# Side-chain requirements of a nanobody interface with a 6-phosphogluconate dehydrogenase domain

The site examined here posed a problem of mixed chemistry. Aliphatic side chains lay among hydroxyl, amide and charged groups, on a surface formed by a loop and the neighbouring helices and strands. A binder had to cover the nonpolar patches while accommodating polar groups that would otherwise have interacted with water.

The target was a 6-phosphogluconate dehydrogenase NADP-binding domain-containing protein from a Gammaproteobacteria bacterium, and the binder was a nanobody of 114 residues. All structures, and the effect of every sequence change, were computed rather than measured.

Target sequence: MSTVAFIGLGIMGEPMARNLLKGGHIVRAFDVRTSAMEAISSKGAVLATSPANAAVDAEFIFTMLPSGKEVNQAVFGENGFAQSMTENSLFIDTSTILPADTDEISAKLAAKGLKMMDAPVGRLAQNAIEGTLLFMVGGLESDLENVRPLLNLLGDEIVHCGAVGMGAR

Starting nanobody sequence: QVQLQESGGGLVQAGGSLRLSCAASGSISSAINVGWYRQAPGKQREFVAISDNRNALYAGSVKGRFTISRDNAKNTVYLQMNSLEPEDTAVYYCNVFYSTRAYWGQGTQVTVSA

Folding the sequences together gives this model.
Amino acid sequence: MSTVAFIGLGIMGEPMARNLLKGGHIVRAFDVRTSAMEAISSKGAVLATSPANAAVDAEFIFTMLPSGKEVNQAVFGENGFAQSMTENSLFIDTSTILPADTDEISAKLAAKGLKMMDAPVGRLAQNAIEGTLLFMVGGLESDLENVRPLLNLLGDEIVHCGAVGMGAR
Amino acid sequence: QVQLQESGGGLVQAGGSLRLSCAASGSISSAINVGWYRQAPGKQREFVAISDNRNALYAGSVKGRFTISRDNAKNTVYLQMNSLEPEDTAVYYCNVFYSTRAYWGQGTQVTVSA
């Protein structure tokens, strides 16, 4: 059982967060849309007031957001979760964003001694519901092994593509 | 182990106000979030309001009418409910979340008559 922050509860993110809940994990959920927050609350998520609030004492922090702009805002913006991360936190970005955006975010986190992986997803929303996504992962092998039990709740195929940013490429 | 005791519910006419209180047996200053949820007959429990030390969020149906607050010295969470509507009729539950565990109260009934 892990404490997981999940930022972004759209068509892909909500079913992913629900699958983590079904796996017996604590999910601290946040989305800027109140309706998305209401929907996941009925499934047992512990709602958060901001990305920073969601990430307090979280072992893993997932994002599933529409673009690098939204990911950057969730990480570094006002009430962004970088301020709540520690050396024991792992940020996993499952969004599909430009590789240059991933590189920038990764560099800024590394400058603060903070870790991330990129894990963009393949397949469709039905696969997010079923827990049969494809993950293309960029990051350290040891970090992948730590998060693998969670990724296995979300997908059925994990491809380790290399260092951080290589999943986005 | 933290115990939560809600009070302040009851019957009120539409347009009226109530203030719910939730007394905690332990410190709430270390809580990550405090909150109020509600469950109407035949419906799933829904979020009403949550807050941390800096921000509060409200369900769309109550925004502008309800205010969550707390008094850390008294270990008490409040919900001020104004301009009540019959649709606000529900059992209201207090919630306090610490790092790895959520604590819930037994609930207090709020009934809003037309």

Residues were numbered sequentially along each chain, not by an antibody scheme. In the starting model, the nanobody's CDR1 met target Asn53, Val56 and Leu47, while CDR2 lay along target Leu47 to Thr49. CDR3 reached target Ile26, Arg28, Val46 and Asp57, and framework residues contacted target Glu38, Ser42 and Leu47. Each variant was built on, and compared with, the running best, initially the starting design.

## 1. Position 33 in CDR1

The predicted effect of p.Asn33Gln was to weaken binding. Binder Asn33 had formed hydrogen bonds to the backbone of target Leu47 and to target Asn53. Glutamine, longer by a methylene group, kept the backbone bond but exchanged Asn53 for target Arg28. Binder Leu57 and Ala59 also gained contact with target Met37 and Glu38, respectively. These additions evidently did not compensate, perhaps because the shorter amide fitted with less loss of flexibility. Asn33 was retained.

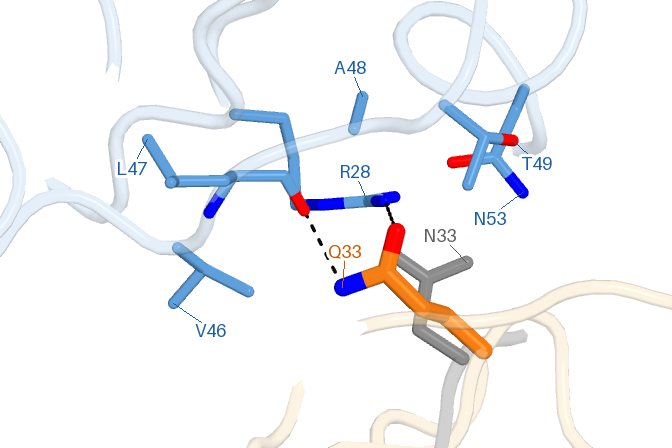
The p.Asn33Gln site with target Arg28, Leu47 and Asn53, showing the old side chain in gray, the new one in orange and target residues in blue. Each close-up shows one of several predicted models, with close polar atoms joined by dashes; only those that persist from model to model count as bonds in the text.

## 2. Position 50 in CDR2

Predicted binding strength for the p.Ile50Phe variant was far lower than for the running best. Binder Ile50 had rested against Leu47, Ala48 and Thr49 of the target loop. With phenylalanine, the complex could not be modelled reliably, so no new contacts could be assigned. A rigid aromatic ring may have been too bulky for a space suited to a branched aliphatic group. The change was discarded.

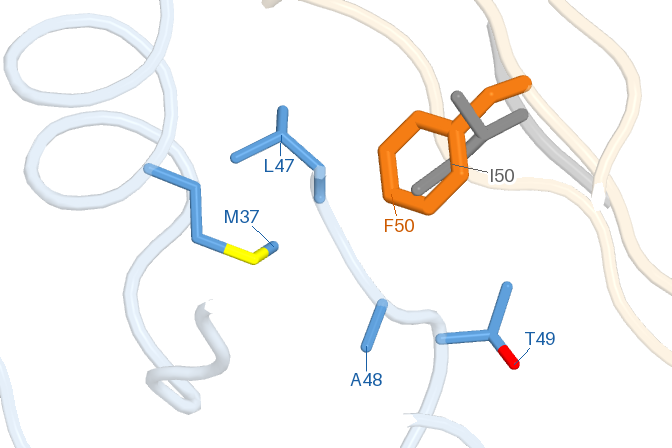
The p.Ile50Phe site beside target Leu47, Ala48 and Thr49.

## 3. Position 54 in CDR2

In the presence of p.Arg54Gln, modelled binding appeared essentially unaffected. Binder Arg54 had only grazed target Asn79 and Gln83, and glutamine kept a marginal contact with Asn79. The positive charge therefore seemed to contribute little at this edge of the interface. With no clear gain, Arg54 stayed.

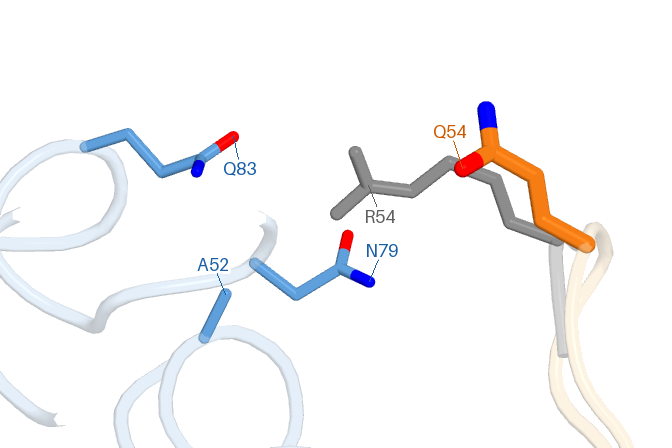
The p.Arg54Gln site near target Asn79 and Gln83.

## 4. Position 52 in CDR2

Were the binder to take on p.Asp52Leu, the expected result would be a large loss of binding. Binder Asp52 had both lain against target Thr49 and formed a hydrogen bond with it. The leucine variant yielded no dependable binding arrangement. Leucine has a similar branching pattern but is nonpolar, and it may have been a poor neighbour for the threonine hydroxyl. The change was not kept.

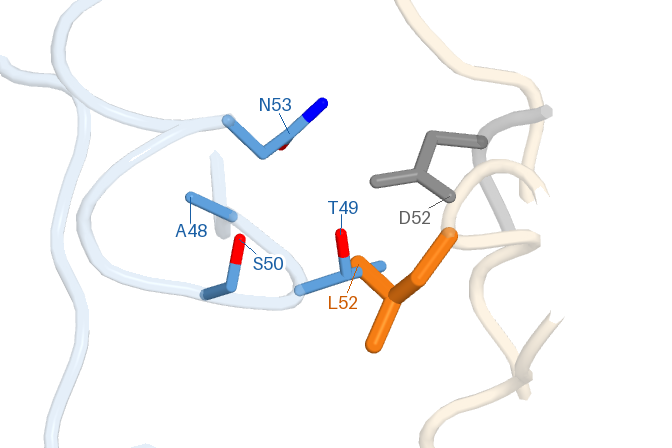
The p.Asp52Leu variant laid onto the earlier design's pose, with target Thr49, Ser50 and Asn53.

## 5. Position 97 in CDR3

What p.Phe97Tyr did to predicted binding was to strengthen it. Binder Phe97 had contacted target Ile26, Arg28 and Val46, whereas tyrosine lay against Arg28 and Val46 only. No hydrogen bond was identified for the added hydroxyl, so the contacts did not explain the gain. Possibly a ring with a polar edge was better suited to a partly exposed patch beside an arginine. This variant became the running best.

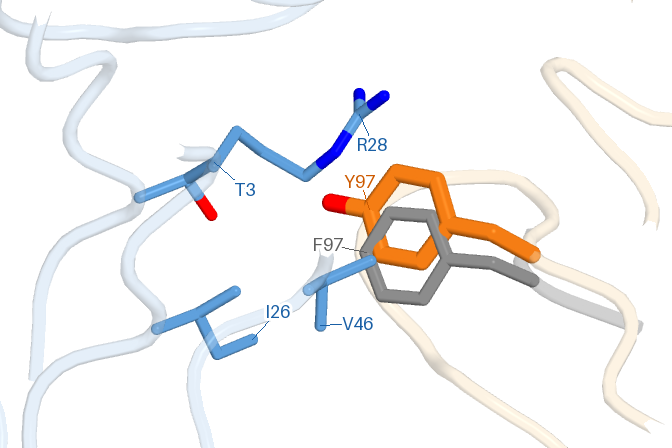
The p.Phe97Tyr site with target Ile26, Arg28 and Val46.

## 6. Position 33 in the Tyr97 background

Binding strength for the p.Asn33Gln variant, now carrying Tyr97, was computed to be lower than for the running best. In this background, binder Asn33 bonded only to the backbone of target Leu47, while glutamine reached the backbones of both Leu47 and Thr49. The longer amide had thus been disfavoured in both backgrounds despite finding new partners, which suggested that its fit mattered more than additional hydrogen bonding. Asn33 again remained.

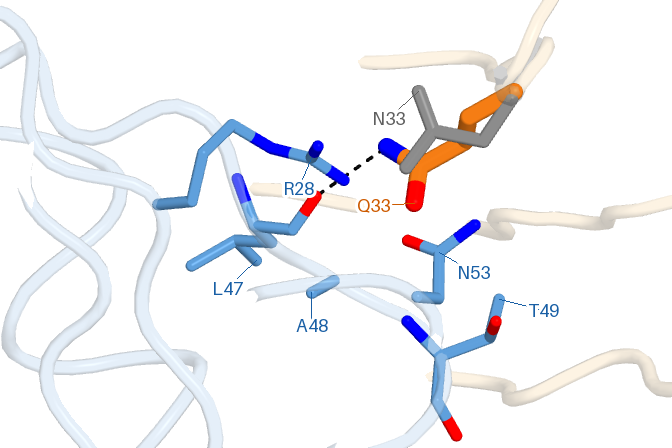
The p.Asn33Gln site in the Tyr97 background, with target Leu47, Thr49 and Asn53.

## 7. Position 50 in CDR2

In the presence of p.Ile50Ala, predicted binding was greatly diminished. A methyl group could hardly replace the contact of binder Ile50 with target Leu47, Ala48 and Thr49, and no reliable pose emerged. Since phenylalanine had also been strongly disfavoured, the position appeared to demand a particular size and shape, with hydrophobicity alone being insufficient. Ile50 was preserved.

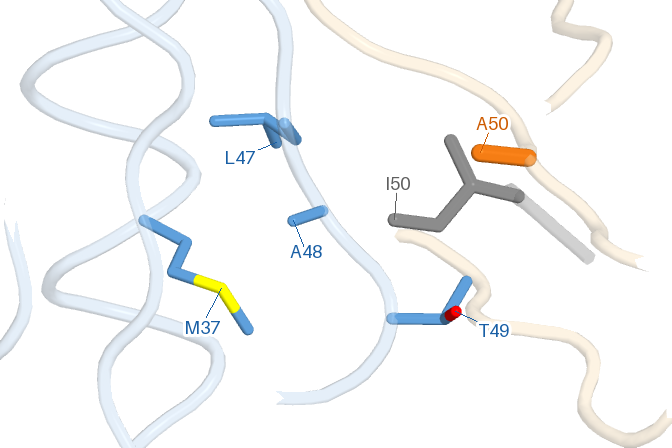
The p.Ile50Ala site facing target Leu47, Ala48 and Thr49.

## 8. Position 97 in CDR3

Introducing p.Tyr97Asp resulted in a large loss of predicted binding. Binder Tyr97 had covered target Arg28 and Val46. Aspartate still touched Val46 and formed a salt bridge with Arg28, but this apparent complementarity was not enough. An exposed ion pair often yields little once both partners have shed water, and the small carboxylate probably could not replace the broad aromatic face shared by phenylalanine and tyrosine. Tyr97 was kept.

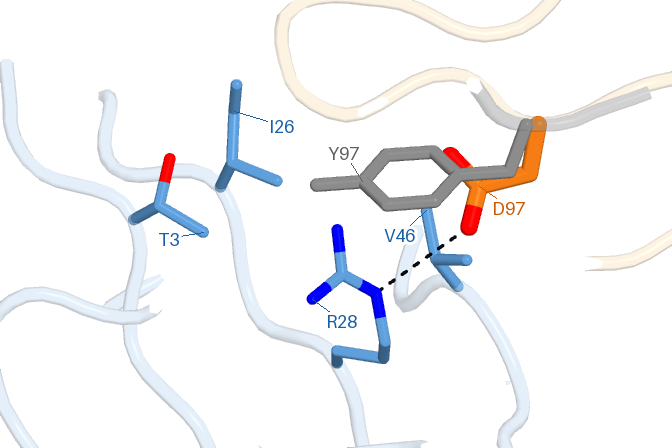
The p.Tyr97Asp site with target Arg28 and Val46.

## 9. Position 102 in CDR3

The modelled effect of p.Ala102Gln was to strengthen binding. Binder Ala102 had scarcely reached target Val46, whereas glutamine lay against it. The longer neutral side chain plausibly extended the cover that Tyr97 already gave this valine. Framework Gln44 lost its contact with target Ser42, but the balance remained favourable. The variant, with both Tyr97 and Gln102, became the running best.

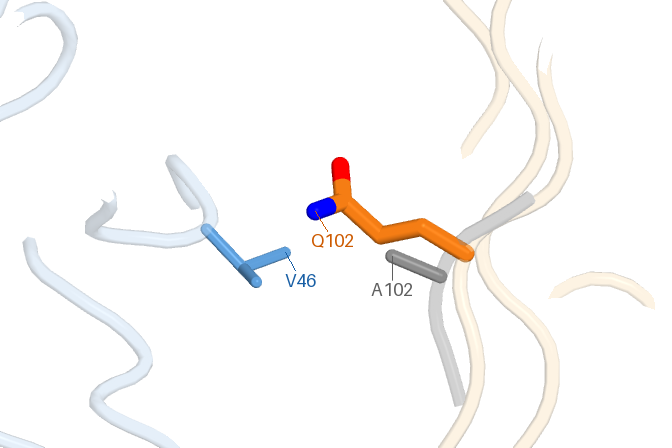
The p.Ala102Gln site beside target Val46.

## 10. Position 52 in CDR2

Binding strength for the p.Asp52Asn variant seemed far lower in the prediction than for the running best. Asparagine preserved the hydrogen bond to target Thr49 but lost the close packing that aspartate had made with it. That difference was modest for so large an effect. Taken with the leucine result, it suggested a role for the charge or precise geometry of the carboxylate, although no salt bridge was seen. Asp52 was retained.

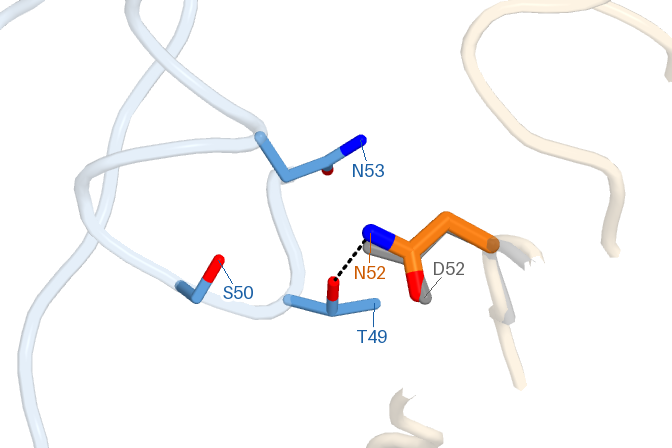
The p.Asp52Asn site with target Thr49, Ser50 and Asn53.

## 11. Position 32 in CDR1

With p.Ile32Val present, computed binding appeared about the same. Like isoleucine, valine contacted target Val56 and formed a hydrogen bond to target Asn53 through its own backbone, so the smaller branched residue seemed sufficient. A hydrogen bond between binder Arg54 and target Gln83, present in the running best by this stage, disappeared without evident cost. The change was not carried forward.

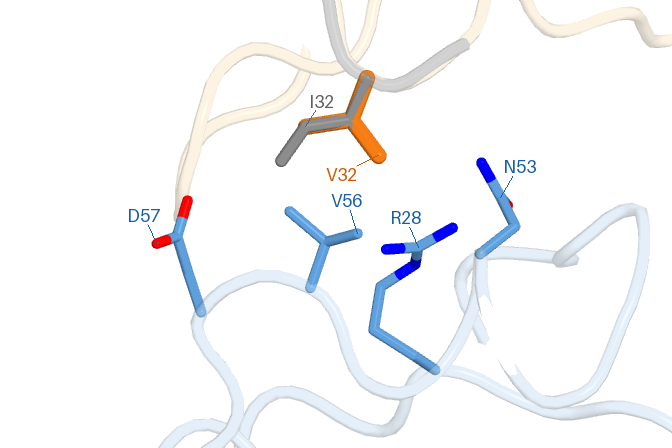
The p.Ile32Val site near target Asn53 and Val56.

## 12. Position 102 in CDR3

Were the binder to acquire p.Gln102Arg, the predicted result would be weaker binding. Binder Gln102 had sat against target Val46, but arginine only brushed Ala45 and Val46. The bond from binder Arg54 to target Gln83 was also lost. Alanine and arginine had both made poor contact with the valine, suggesting that this position favoured an uncharged side chain of intermediate length. Gln102 remained in place.

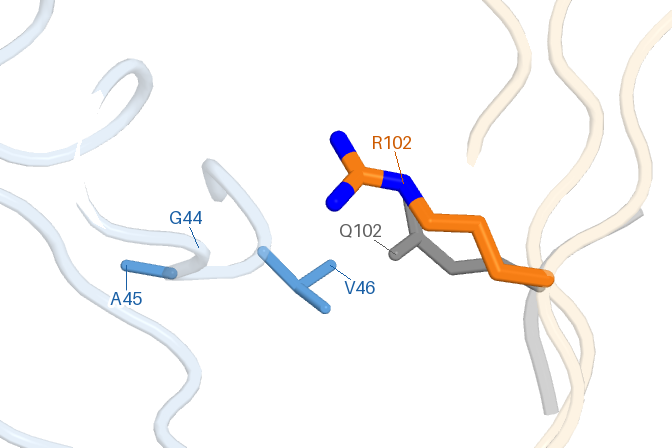
The p.Gln102Arg site with target Ala45 and Val46.

## 13. Position 57 in CDR2

The p.Leu57Met change left predicted binding much as it was. Binder Leu57 had contacted target Thr49, and the more flexible methionine additionally reached target Phe30 and Met37. The bond between binder Arg54 and target Gln83 was again absent. The wider hydrophobic contact brought no net benefit, possibly because ordering a methionine offset it. Leu57 was kept.

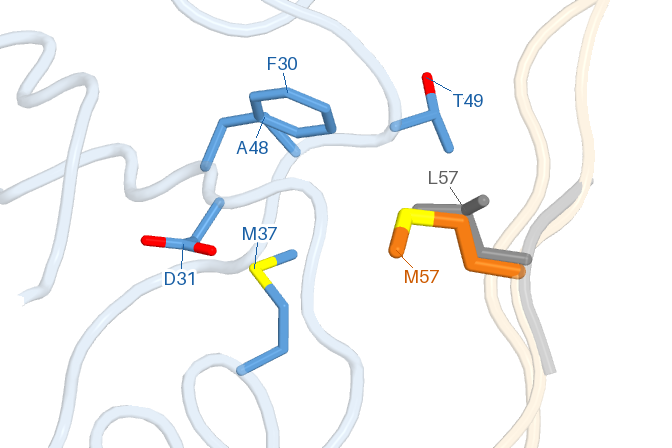
The p.Leu57Met site with target Phe30, Met37 and Thr49.

## 14. Position 58 in CDR2

Modelled binding strength for the p.Tyr58His variant seemed level with the running best. Both rings made only glancing contact with target Thr34, consistent with a peripheral position where their chemical differences mattered little. Tyr58 was left unchanged.

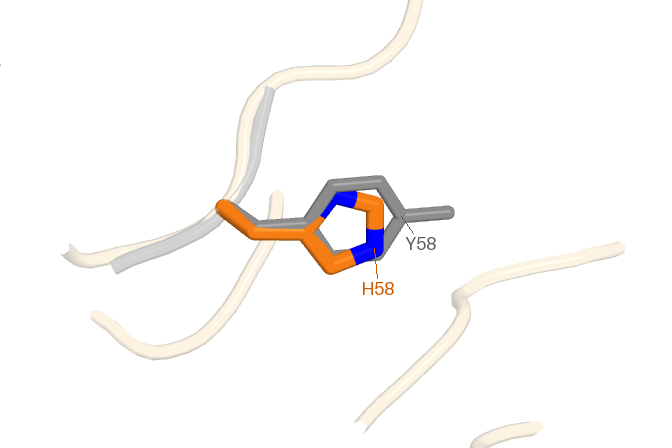
The p.Tyr58His site, with no target residue close enough to be drawn.

## 15. Position 52 in CDR2

In the presence of p.Asp52Gly, predicted binding appeared diminished. Glycine lost the hydrogen bond and packing that binder Asp52 had made with target Thr49, leaving only faint contact with Thr49 and Asn53. Binder Asn55 formed new hydrogen bonds to Thr49, including its backbone, while binder Asn33 switched from the backbone of target Leu47 to Arg28. Removing the side chain may have let Asn55 substitute in part, which could explain why the loss was milder than with leucine or asparagine. The change was not adopted.

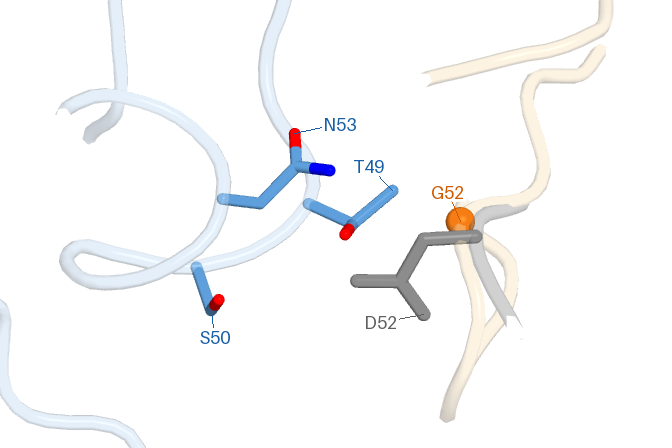
The p.Asp52Gly site with target Thr49, Ser50 and Asn53.

## The best design and the requirements of the site

The best design overall was variant 9, which carried p.Phe97Tyr and p.Ala102Gln. Its interface was modelled with confidence, and its predicted binding was far better than that of the starting design.

Final nanobody sequence: QVQLQESGGGLVQAGGSLRLSCAASGSISSAINVGWYRQAPGKQREFVAISDNRNALYAGSVKGRFTISRDNAKNTVYLQMNSLEPEDTAVYYCNVYYSTRQYWGQGTQVTVSA

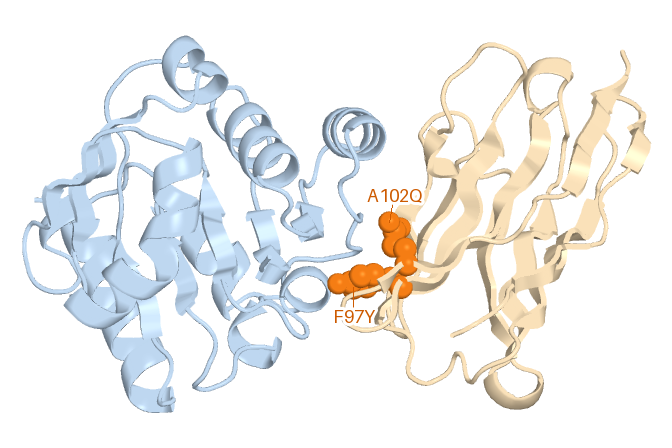
The whole final complex, with the target in pale blue, the binder in pale orange and the side chains that differ from the start as orange spheres.

The predictions favoured a binder closely fitted to the target loop from Val46 to Thr49. They called for a medium-sized, branched aliphatic residue at binder position 50, aspartate at 52 against target Thr49, and the short amide of asparagine at 33 against the target Leu47 backbone. In CDR3, they favoured an aromatic ring at 97, preferably tyrosine, over target Arg28 and Val46, with neutral glutamine at 102 also covering Val46. Framework Phe47 and Gly60 maintained contact with target Glu38 but were not varied.

Binder positions 32, 54, 57 and 58 tolerated the substitutions tried, without gaining from them. The predictions argued against phenylalanine or alanine at 50, replacing the carboxylate at 52, lengthening the amide at 33, trading the ring at 97 for a salt bridge, and placing arginine at 102. Across the site, they favoured side chains of suitable size and shape over those that merely added contacts.